Designing a minibinder against a PTS EIIA type-4 domain-containing protein

The target was a PTS EIIA type-4 domain-containing protein from Gemmatimonadota, and the sequence used may be one domain of it.

Target sequence: MSDGVEQETPVRAIVAGHGTFASGIISAVDQITGRGGQFVAFSNTGLGLDDIQGTLAAALDASHARVIFTDLPAGSCTMAVRRMIRDRPGVLLVTGINLSLLLDFAMQDDADPAHAVQAALDRGRASMVVHGA

The site was a surface formed by helices, a strand and nearby loops, against which a 70-residue minibinder laid two helices.

Starting binder: SKKMSRGDKIFLGQLDDQIKELEAQEERAIKKARLTADDPEKEVAKIRAHYKKRIRIPEVLMERTIKASQ

A model of the two together, with the target as the first chain:
């Protein structure tokens, strides 16, 4: 039986990264859309790999999030998540995110997680262009 | 009762930091609204409502983390 607090605070995703990356990109999504409340931030600052893994496990357990976004395609956050999700079916990892990716995900708050993630990934990749070359 | 893990303790610390940062953001937004908005008290009420929602999320996660460890 879920309590009313769980029904009122749906966390769709964790954002994990170095320094203030996660809180910063969530703040930008919130400024643009008002939808930053879909996310909880995690910082790897001062943490070794085992602590990162344990803390992200705590975050997943508390939030019930089905998606984790990381700042880089490799590195301590991504490595910890890859190890952790082997035992957590249904949790998706998206690495190396940018603002366009997270914005698109935030606007799809009723979509199937796998579909939402793929659409956000496509948008994020498409947003990276060179002008003036 | 369960004993709180190291990961739980670190997570709680990060959630507390997030709440403090959101409170600081709210304070700055309210100060700006009182200096610049056409209807400052209406804008302040919107800001307070928005940050109440934002802050509730890490508060709930803290409550769940503490409760699960007891």
């Amino acid at each position: 039986m879920s309590d009313g607090v769980e029904q009122e605070t749906p966390v769709r995703a964790i954002v994990a990264g170095h320094g203030t990356f996660a809180s910063g990109i969530i703040s930008a999504v919130d400024q643009i859309t008002g939808r930053g409340g879909q996310f909880v931030a995690f910082s790897n600052t001062g943490l070794g790999l085992d602590d990162i893994q344990g803390t992200l496990a705590a975050a997943l357990d508390a939030s019930h999030a089905r998606v984790i976004f990381t700042d880089l395609p490799a590195g301590s956050c991504t490595m910890a998540v890859r190890r952790m999700i082997r035992d957590r079916p249904g949790v998706l990892l998206v690495t190396g995110i940018n603002l366009s990716l997270l914005l698109d995900f935030a606007m799809q708050d009723d979509a199937d997680p796998a579909h939402a993630v793929q659409a956000a990934l496509d948008r994020g990749r498409a947003s990276m262009v060179v002008h003036g070359a | 009762s369960k004993k709180m893990s190291r990961g739980d303790k670190i997570f709680l610390g990060q959630l507390d930091d997030q709440i403090k940062e959101l409170e600081a953001q709210e304070e700055r937004a309210i100060k700006k609204a009182r200096l610049t908005a056409d209807d400052p008290e209406k804008e302040v009420a919107k800001i307070r409502a928005h940050y109440k929602k934002r802050i509730r999320i890490p508060e709930v996660l803290m409550e769940r983390t503490i409760k699960a460890s007891q």

All structures and binding effects described here were computed, not measured. In the starting model, the binder's first helix ran past target D51, T55, A58 and A59 and hydrogen-bonded to the strand backbone at target A41 and S43. Its second helix reached target residues including T9, D30, V40 and A62. Each mutant was made from the running best, initially the starting binder, and compared with it.

With F11->Y in place, the binder was predicted to bind far worse. Both rings lay against target T55, A58 and A59, so the contacts alone did not explain the drop. Tyrosine's added hydroxyl may have been costly to bury among these small, mostly nonpolar side chains.

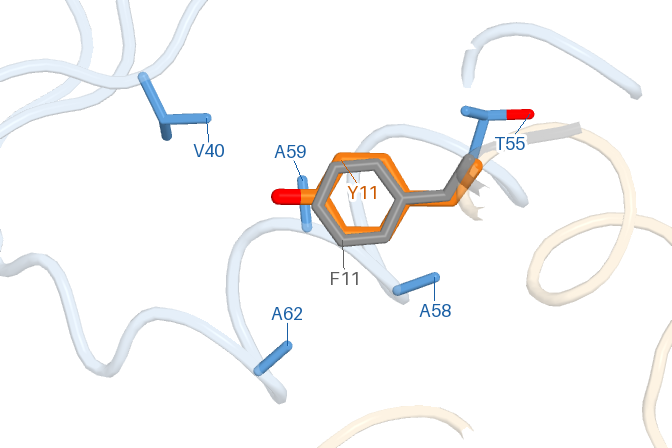
F11->Y beside target T55, A58 and A59, with the old side chain in gray, the new one in orange and target residues in blue. Dashes in these pictures mark polar contacts in a single prediction; the text counts only contacts that most of the models share.

Once R64->Q was introduced, binding was expected to decrease. The arginine, on the binder's second helix, had rested against target A62 and hydrogen-bonded to its backbone. Glutamine only grazed that residue, probably because it was too short to make the same bond.

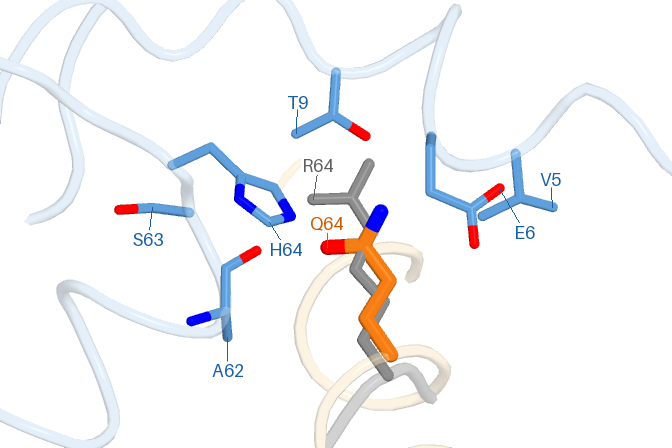
R64->Q with target T9, A62, S63 and H64.

As a result of F11->L, predicted affinity was essentially neither gained nor lost. Leucine covered target T55, A58 and A59 as phenylalanine had, suggesting that a suitably shaped hydrophobic group could serve without being aromatic. The running best kept F11.

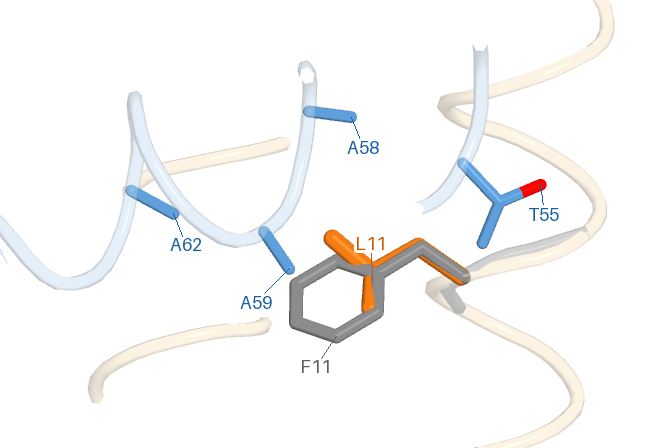
F11->L with target T55, A58, A59 and A62.

With L61->Y in place, modelled binding was far weaker. The leucine had nestled against target V40, A62 and S63 from the second helix, whereas the mutant could not be placed reliably on the target. A larger, rigid ring with a polar tip may not have fitted that space.

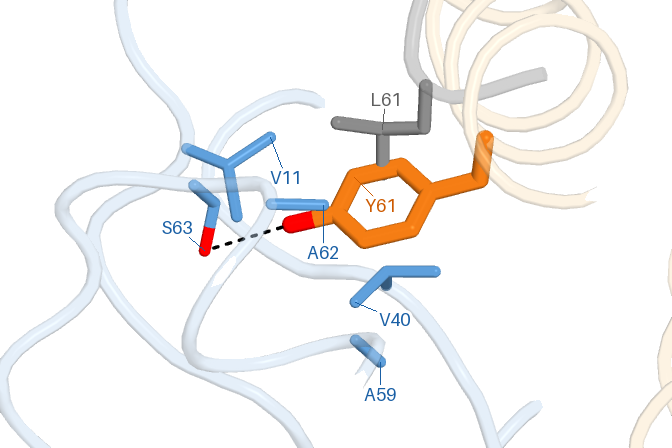
L61->Y with target V40, A62 and S63.

For the F11->D mutant, binding was expected to fall far below the running best, and no dependable bound arrangement emerged. Aspartate is short, charged and costly to remove from water, which probably made it a poor substitute for the ring covering target T55, A58 and A59.

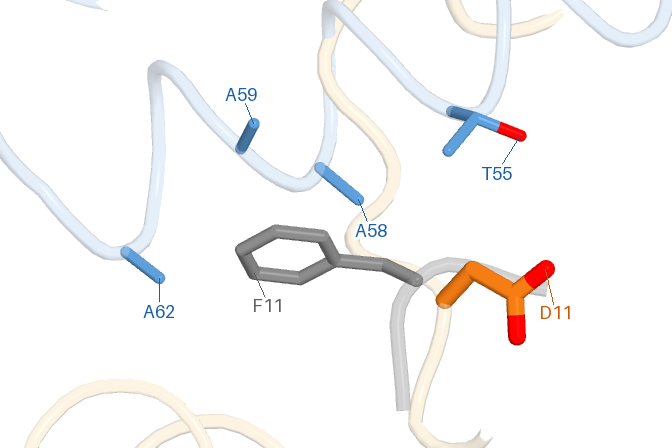
F11->D laid onto the earlier design's pose, with target T55, A58, A59 and A62.

The F11->I mutation cost predicted affinity. Isoleucine retained contact with target T55 and A59 but lost A58. Since its isomer leucine had been tolerated, hydrophobicity alone seemed insufficient: branching next to the backbone probably kept isoleucine from spanning the patch.

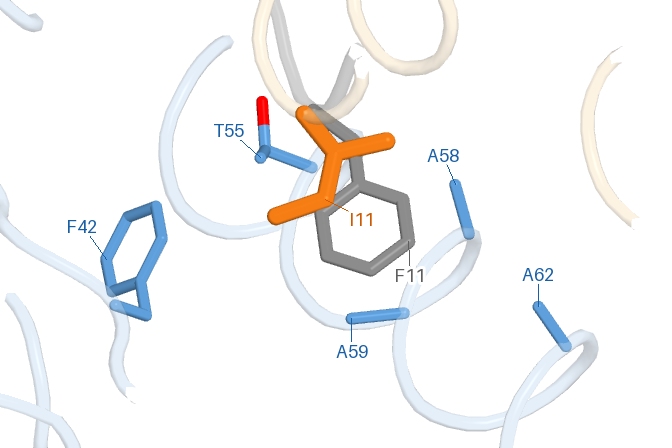
F11->I with target F42, T55, A58, A59 and A62.

With I10->Y in the first helix, the binder was predicted to bind about as well as before. Tyrosine met the same target residues, L47, D51 and T55, although binder R6 no longer sat snugly against target D51. There appeared to be room for a ring but no net benefit, and I10 stayed.

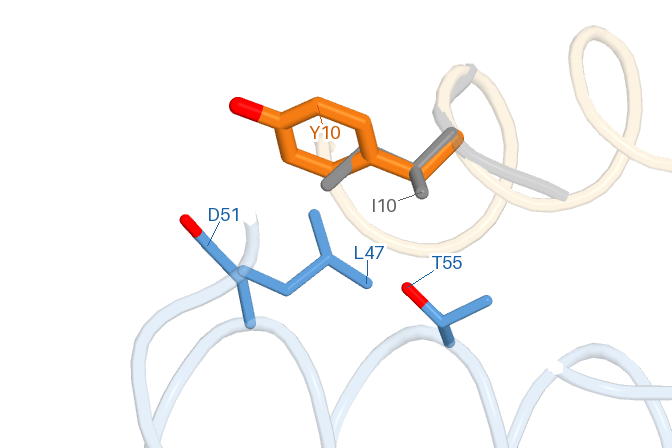
I10->Y with target L47, D51 and T55.

Once L15->K was made, expected binding decreased. The first-helix leucine had only brushed target V40, while lysine hydrogen-bonded to the backbone of target A41. Binder F11 gained contact with target A62, but binder Q18 lost its own bond to A41 and binder Q14 lost contact with target F42. The new bond may have displaced a more useful arrangement along the strand.

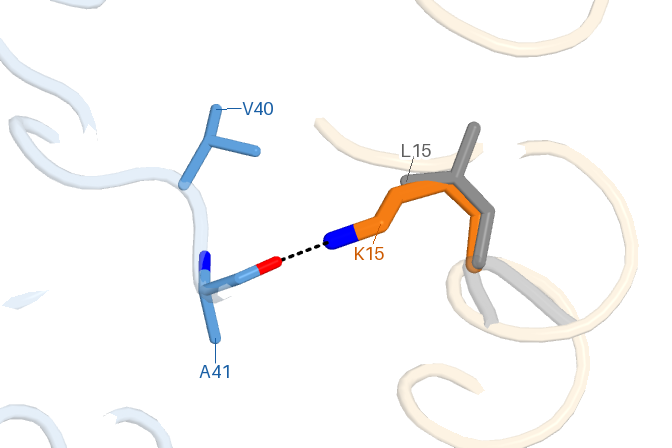
L15->K with target V40 and A41.

The G7->M mutation left predicted affinity about where it was. Methionine settled against target G54 and T55, where the first-helix glycine had only skimmed those residues and A58. Binder R6 meanwhile lost its close fit against target D51, perhaps offsetting the added contact. The mutation was not kept.

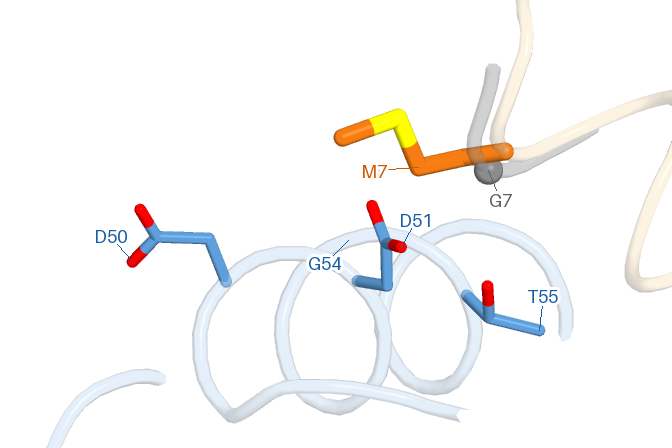
G7->M with target D50, D51, G54 and T55.

With L15->F in place, the binder was modelled as binding far worse. Leucine's light contact with target V40 gave way to a complex too uncertain to interpret. The bulky ring may have crowded the strand, since a faint contact does not necessarily mean there is space to fill.

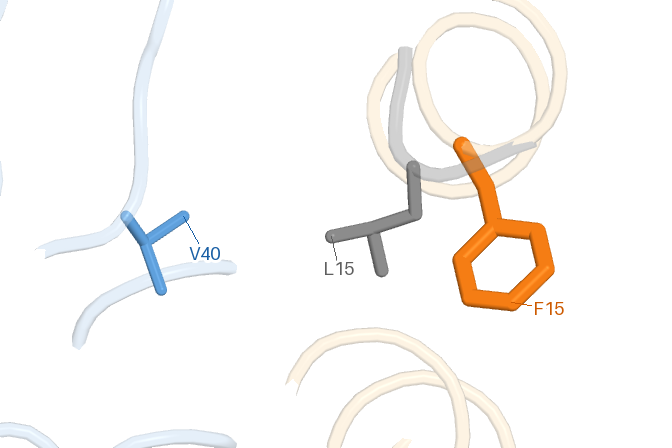
L15->F with target V40.

For the E21->D mutant, binding was expected to stay level with the running best. Neither acid made a lasting target contact from this first-helix position, consistent with little effect from shortening the side chain while preserving its charge. E21 remained.

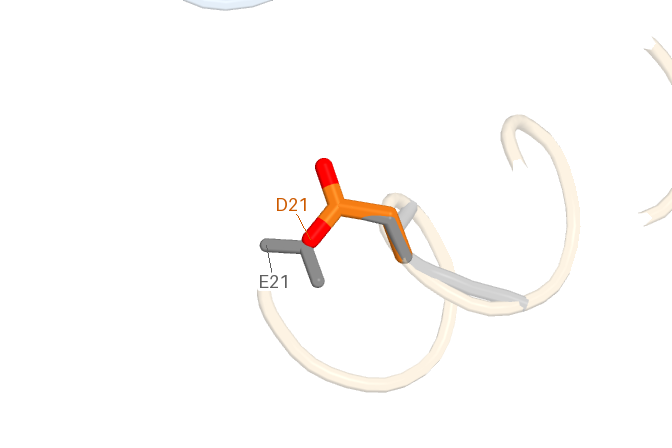
E21->D, with no target residue close enough to be drawn.

As a result of K32->N, predicted affinity was gained. Neither lysine nor asparagine, late in the first helix, engaged the target consistently, so the contacts offered no explanation. The mutant became the running best, and N32 was carried forward.

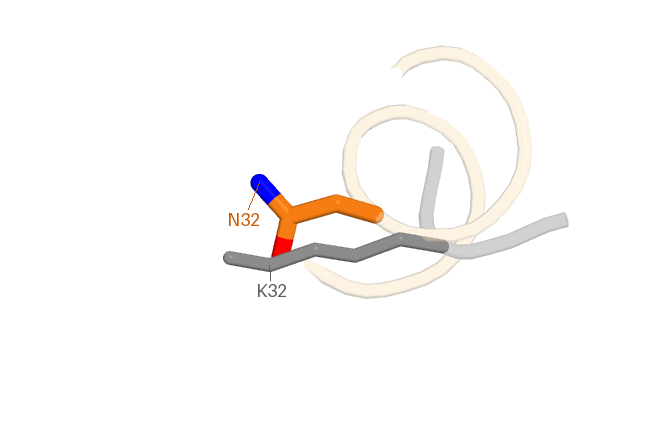
K32->N, with no target residue near enough to appear.

With Q25->E added, the binder was predicted to bind better. Glutamine had scarcely reached target S27 from the first helix, whereas glutamate hydrogen-bonded to it. A carboxylate is a good acceptor for a serine hydroxyl, and this apparently outweighed the like charge of target D30 nearby. E25 joined N32 in the running best.

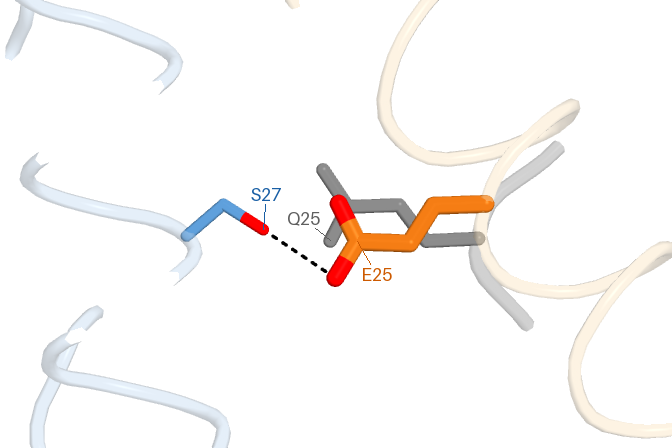
Q25->E with target S27.

Once K9->E was introduced, binding was expected to decline. Neither residue held a steady target contact, leaving the cause unclear. Reversing a charge on the first helix might have disturbed the binder's own electrostatics or added distant repulsion from the acidic target.

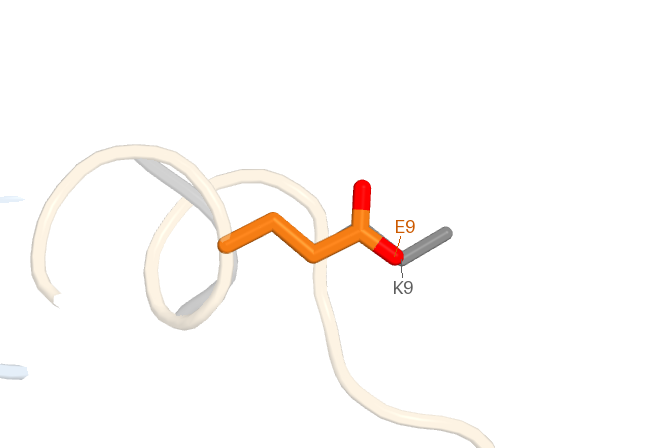
K9->E, with no target residue within drawing range.

The L15->M mutation brought no clear gain or loss of predicted affinity. Methionine made fuller contact with target V40 and binder F11 reached target A62, but binder R64 no longer nestled against A62. A flexible, uncharged chain seemed easier to accommodate here than lysine or phenylalanine. L15 was retained.

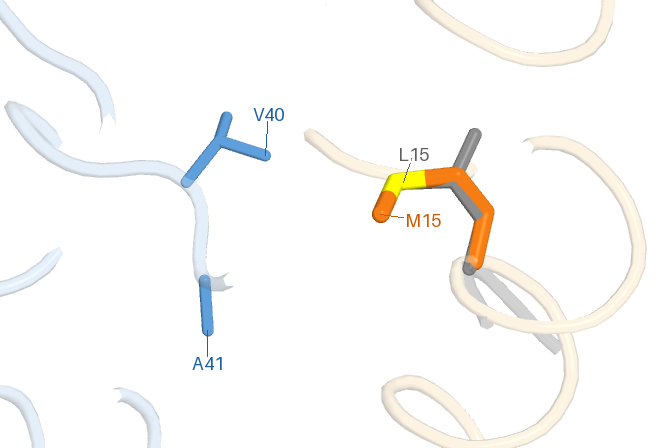
L15->M with target V40 and A41.

With F11->Y in place, now alongside N32 and E25, the binder was predicted to bind far worse. The ring again met target T55, A58 and A59, and a contact gained between binder I57 and target G37 did not compensate. The same result in two backgrounds supported the inference that the hydroxyl was poorly accommodated.

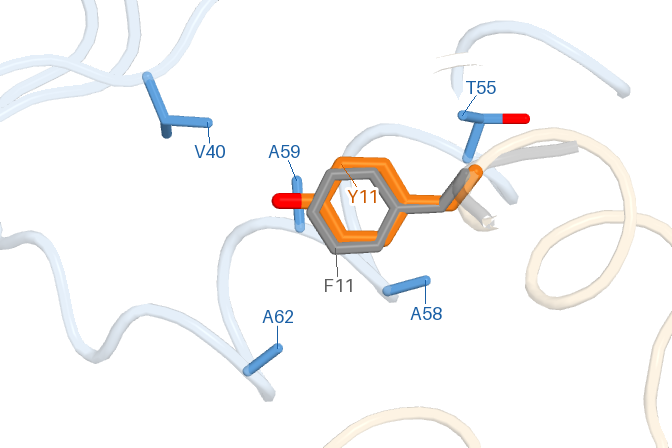
F11->Y with target V40, T55, A58, A59 and A62.

For the D8->S mutant, binding was expected to increase. Both side chains made only glancing contact with target A58, but binder F11, one helical turn away, now also reached target V40. Removing a charge beside the nonpolar patch may have let the ring settle more fully. S8 was carried forward with N32 and E25.

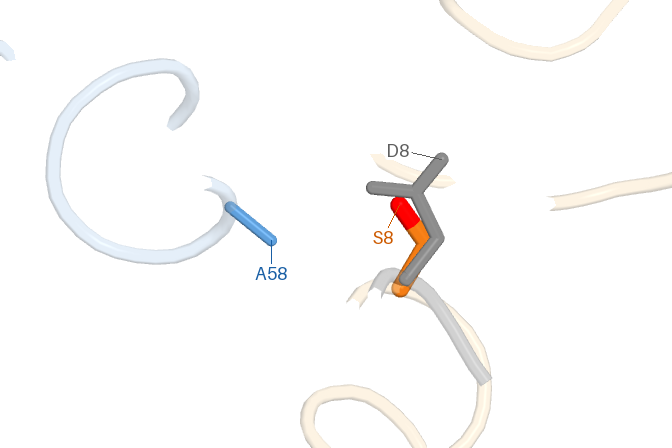
D8->S with target A58.

As a result of Q18->W, predicted affinity was lost. Glutamine had lain against target A41 and hydrogen-bonded to its backbone. Tryptophan spread over target I26, V40 and A41 without that bond, and binder Q14 lost its close fit against target S43. Broader coverage apparently could not replace polar pairing along the strand.

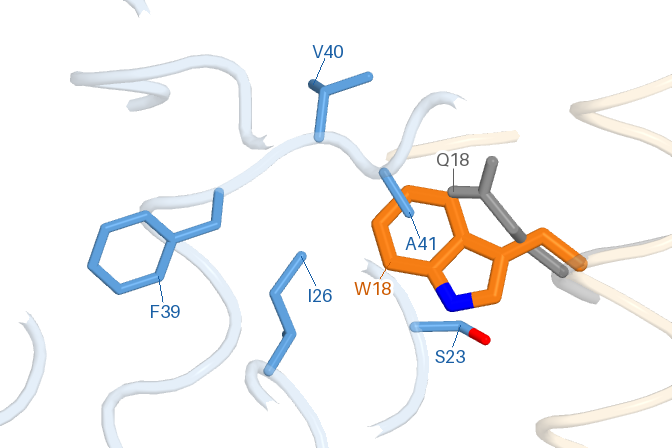
Q18->W with target I26, V40 and A41.

With T65->K near the end of the second helix, modelled binding was weaker. Threonine had lightly touched target A62, and lysine added only faint contacts with target A58 and D61. Elsewhere, binder E21 lost a hydrogen bond to target S23, while binder Q14 and R64 lost their close fit against target S43 and A62, respectively. These scattered losses suggested a shift in how the binder sat.

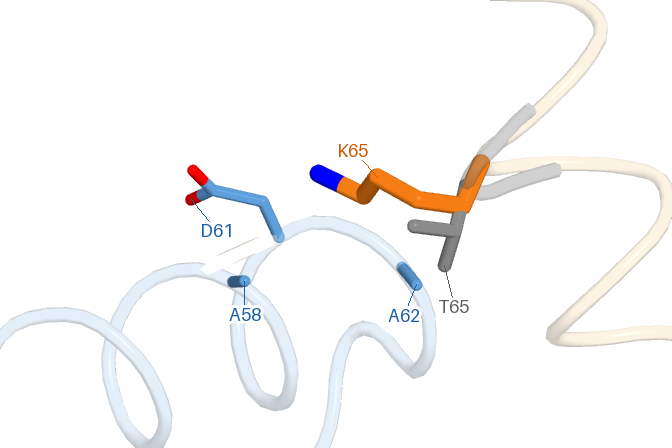
T65->K with target A58, D61 and A62.

The best design overall combined D8->S, Q25->E and K32->N. It was predicted to bind far better than the starting binder, and its interface was modelled with confidence.

Final binder: SKKMSRGSKIFLGQLDDQIKELEAEEERAIKNARLTADDPEKEVAKIRAHYKKRIRIPEVLMERTIKASQ

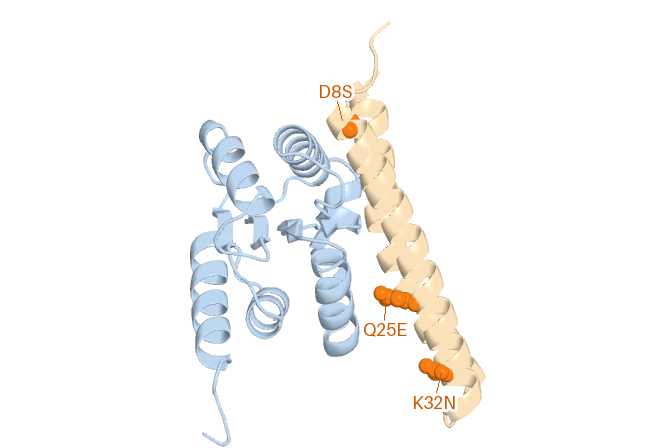
The whole final complex, with the target in pale blue, the binder in pale orange and side chains that differ from the start as orange spheres.

The predictions favored a closely fitted hydrophobic center, with binder F11 against target V40, T55, A58 and A59, and binder L61 against target V40, A62 and S63. Position 11 suited phenylalanine or leucine. Beside it, binder position 10 accepted isoleucine or tyrosine, position 15 accepted leucine or methionine, and position 8 did better with small, neutral serine than with aspartate.

Around that center, the models favored polar side chains able to reach specific partners: binder Q18 and R64 to the backbone of target A41 and A62, and binder E25 to target S27. The final model also paired binder R6 with target D51, binder Q14 with target S43, binder H50 and R54 with target D30, and binder R56 with target E8, although no mutant tested those positions directly. Binder N32 was preferred to lysine, and K9 to glutamate, for reasons the contacts did not reveal.

The predictions argued against tyrosine, aspartate or isoleucine at binder position 11, tyrosine at 61, phenylalanine at 15, and lysine at 15 or 65. They also disfavored giving up a hydrogen bond to the target backbone, whether for a shorter side chain at 64 or a larger contact surface at 18.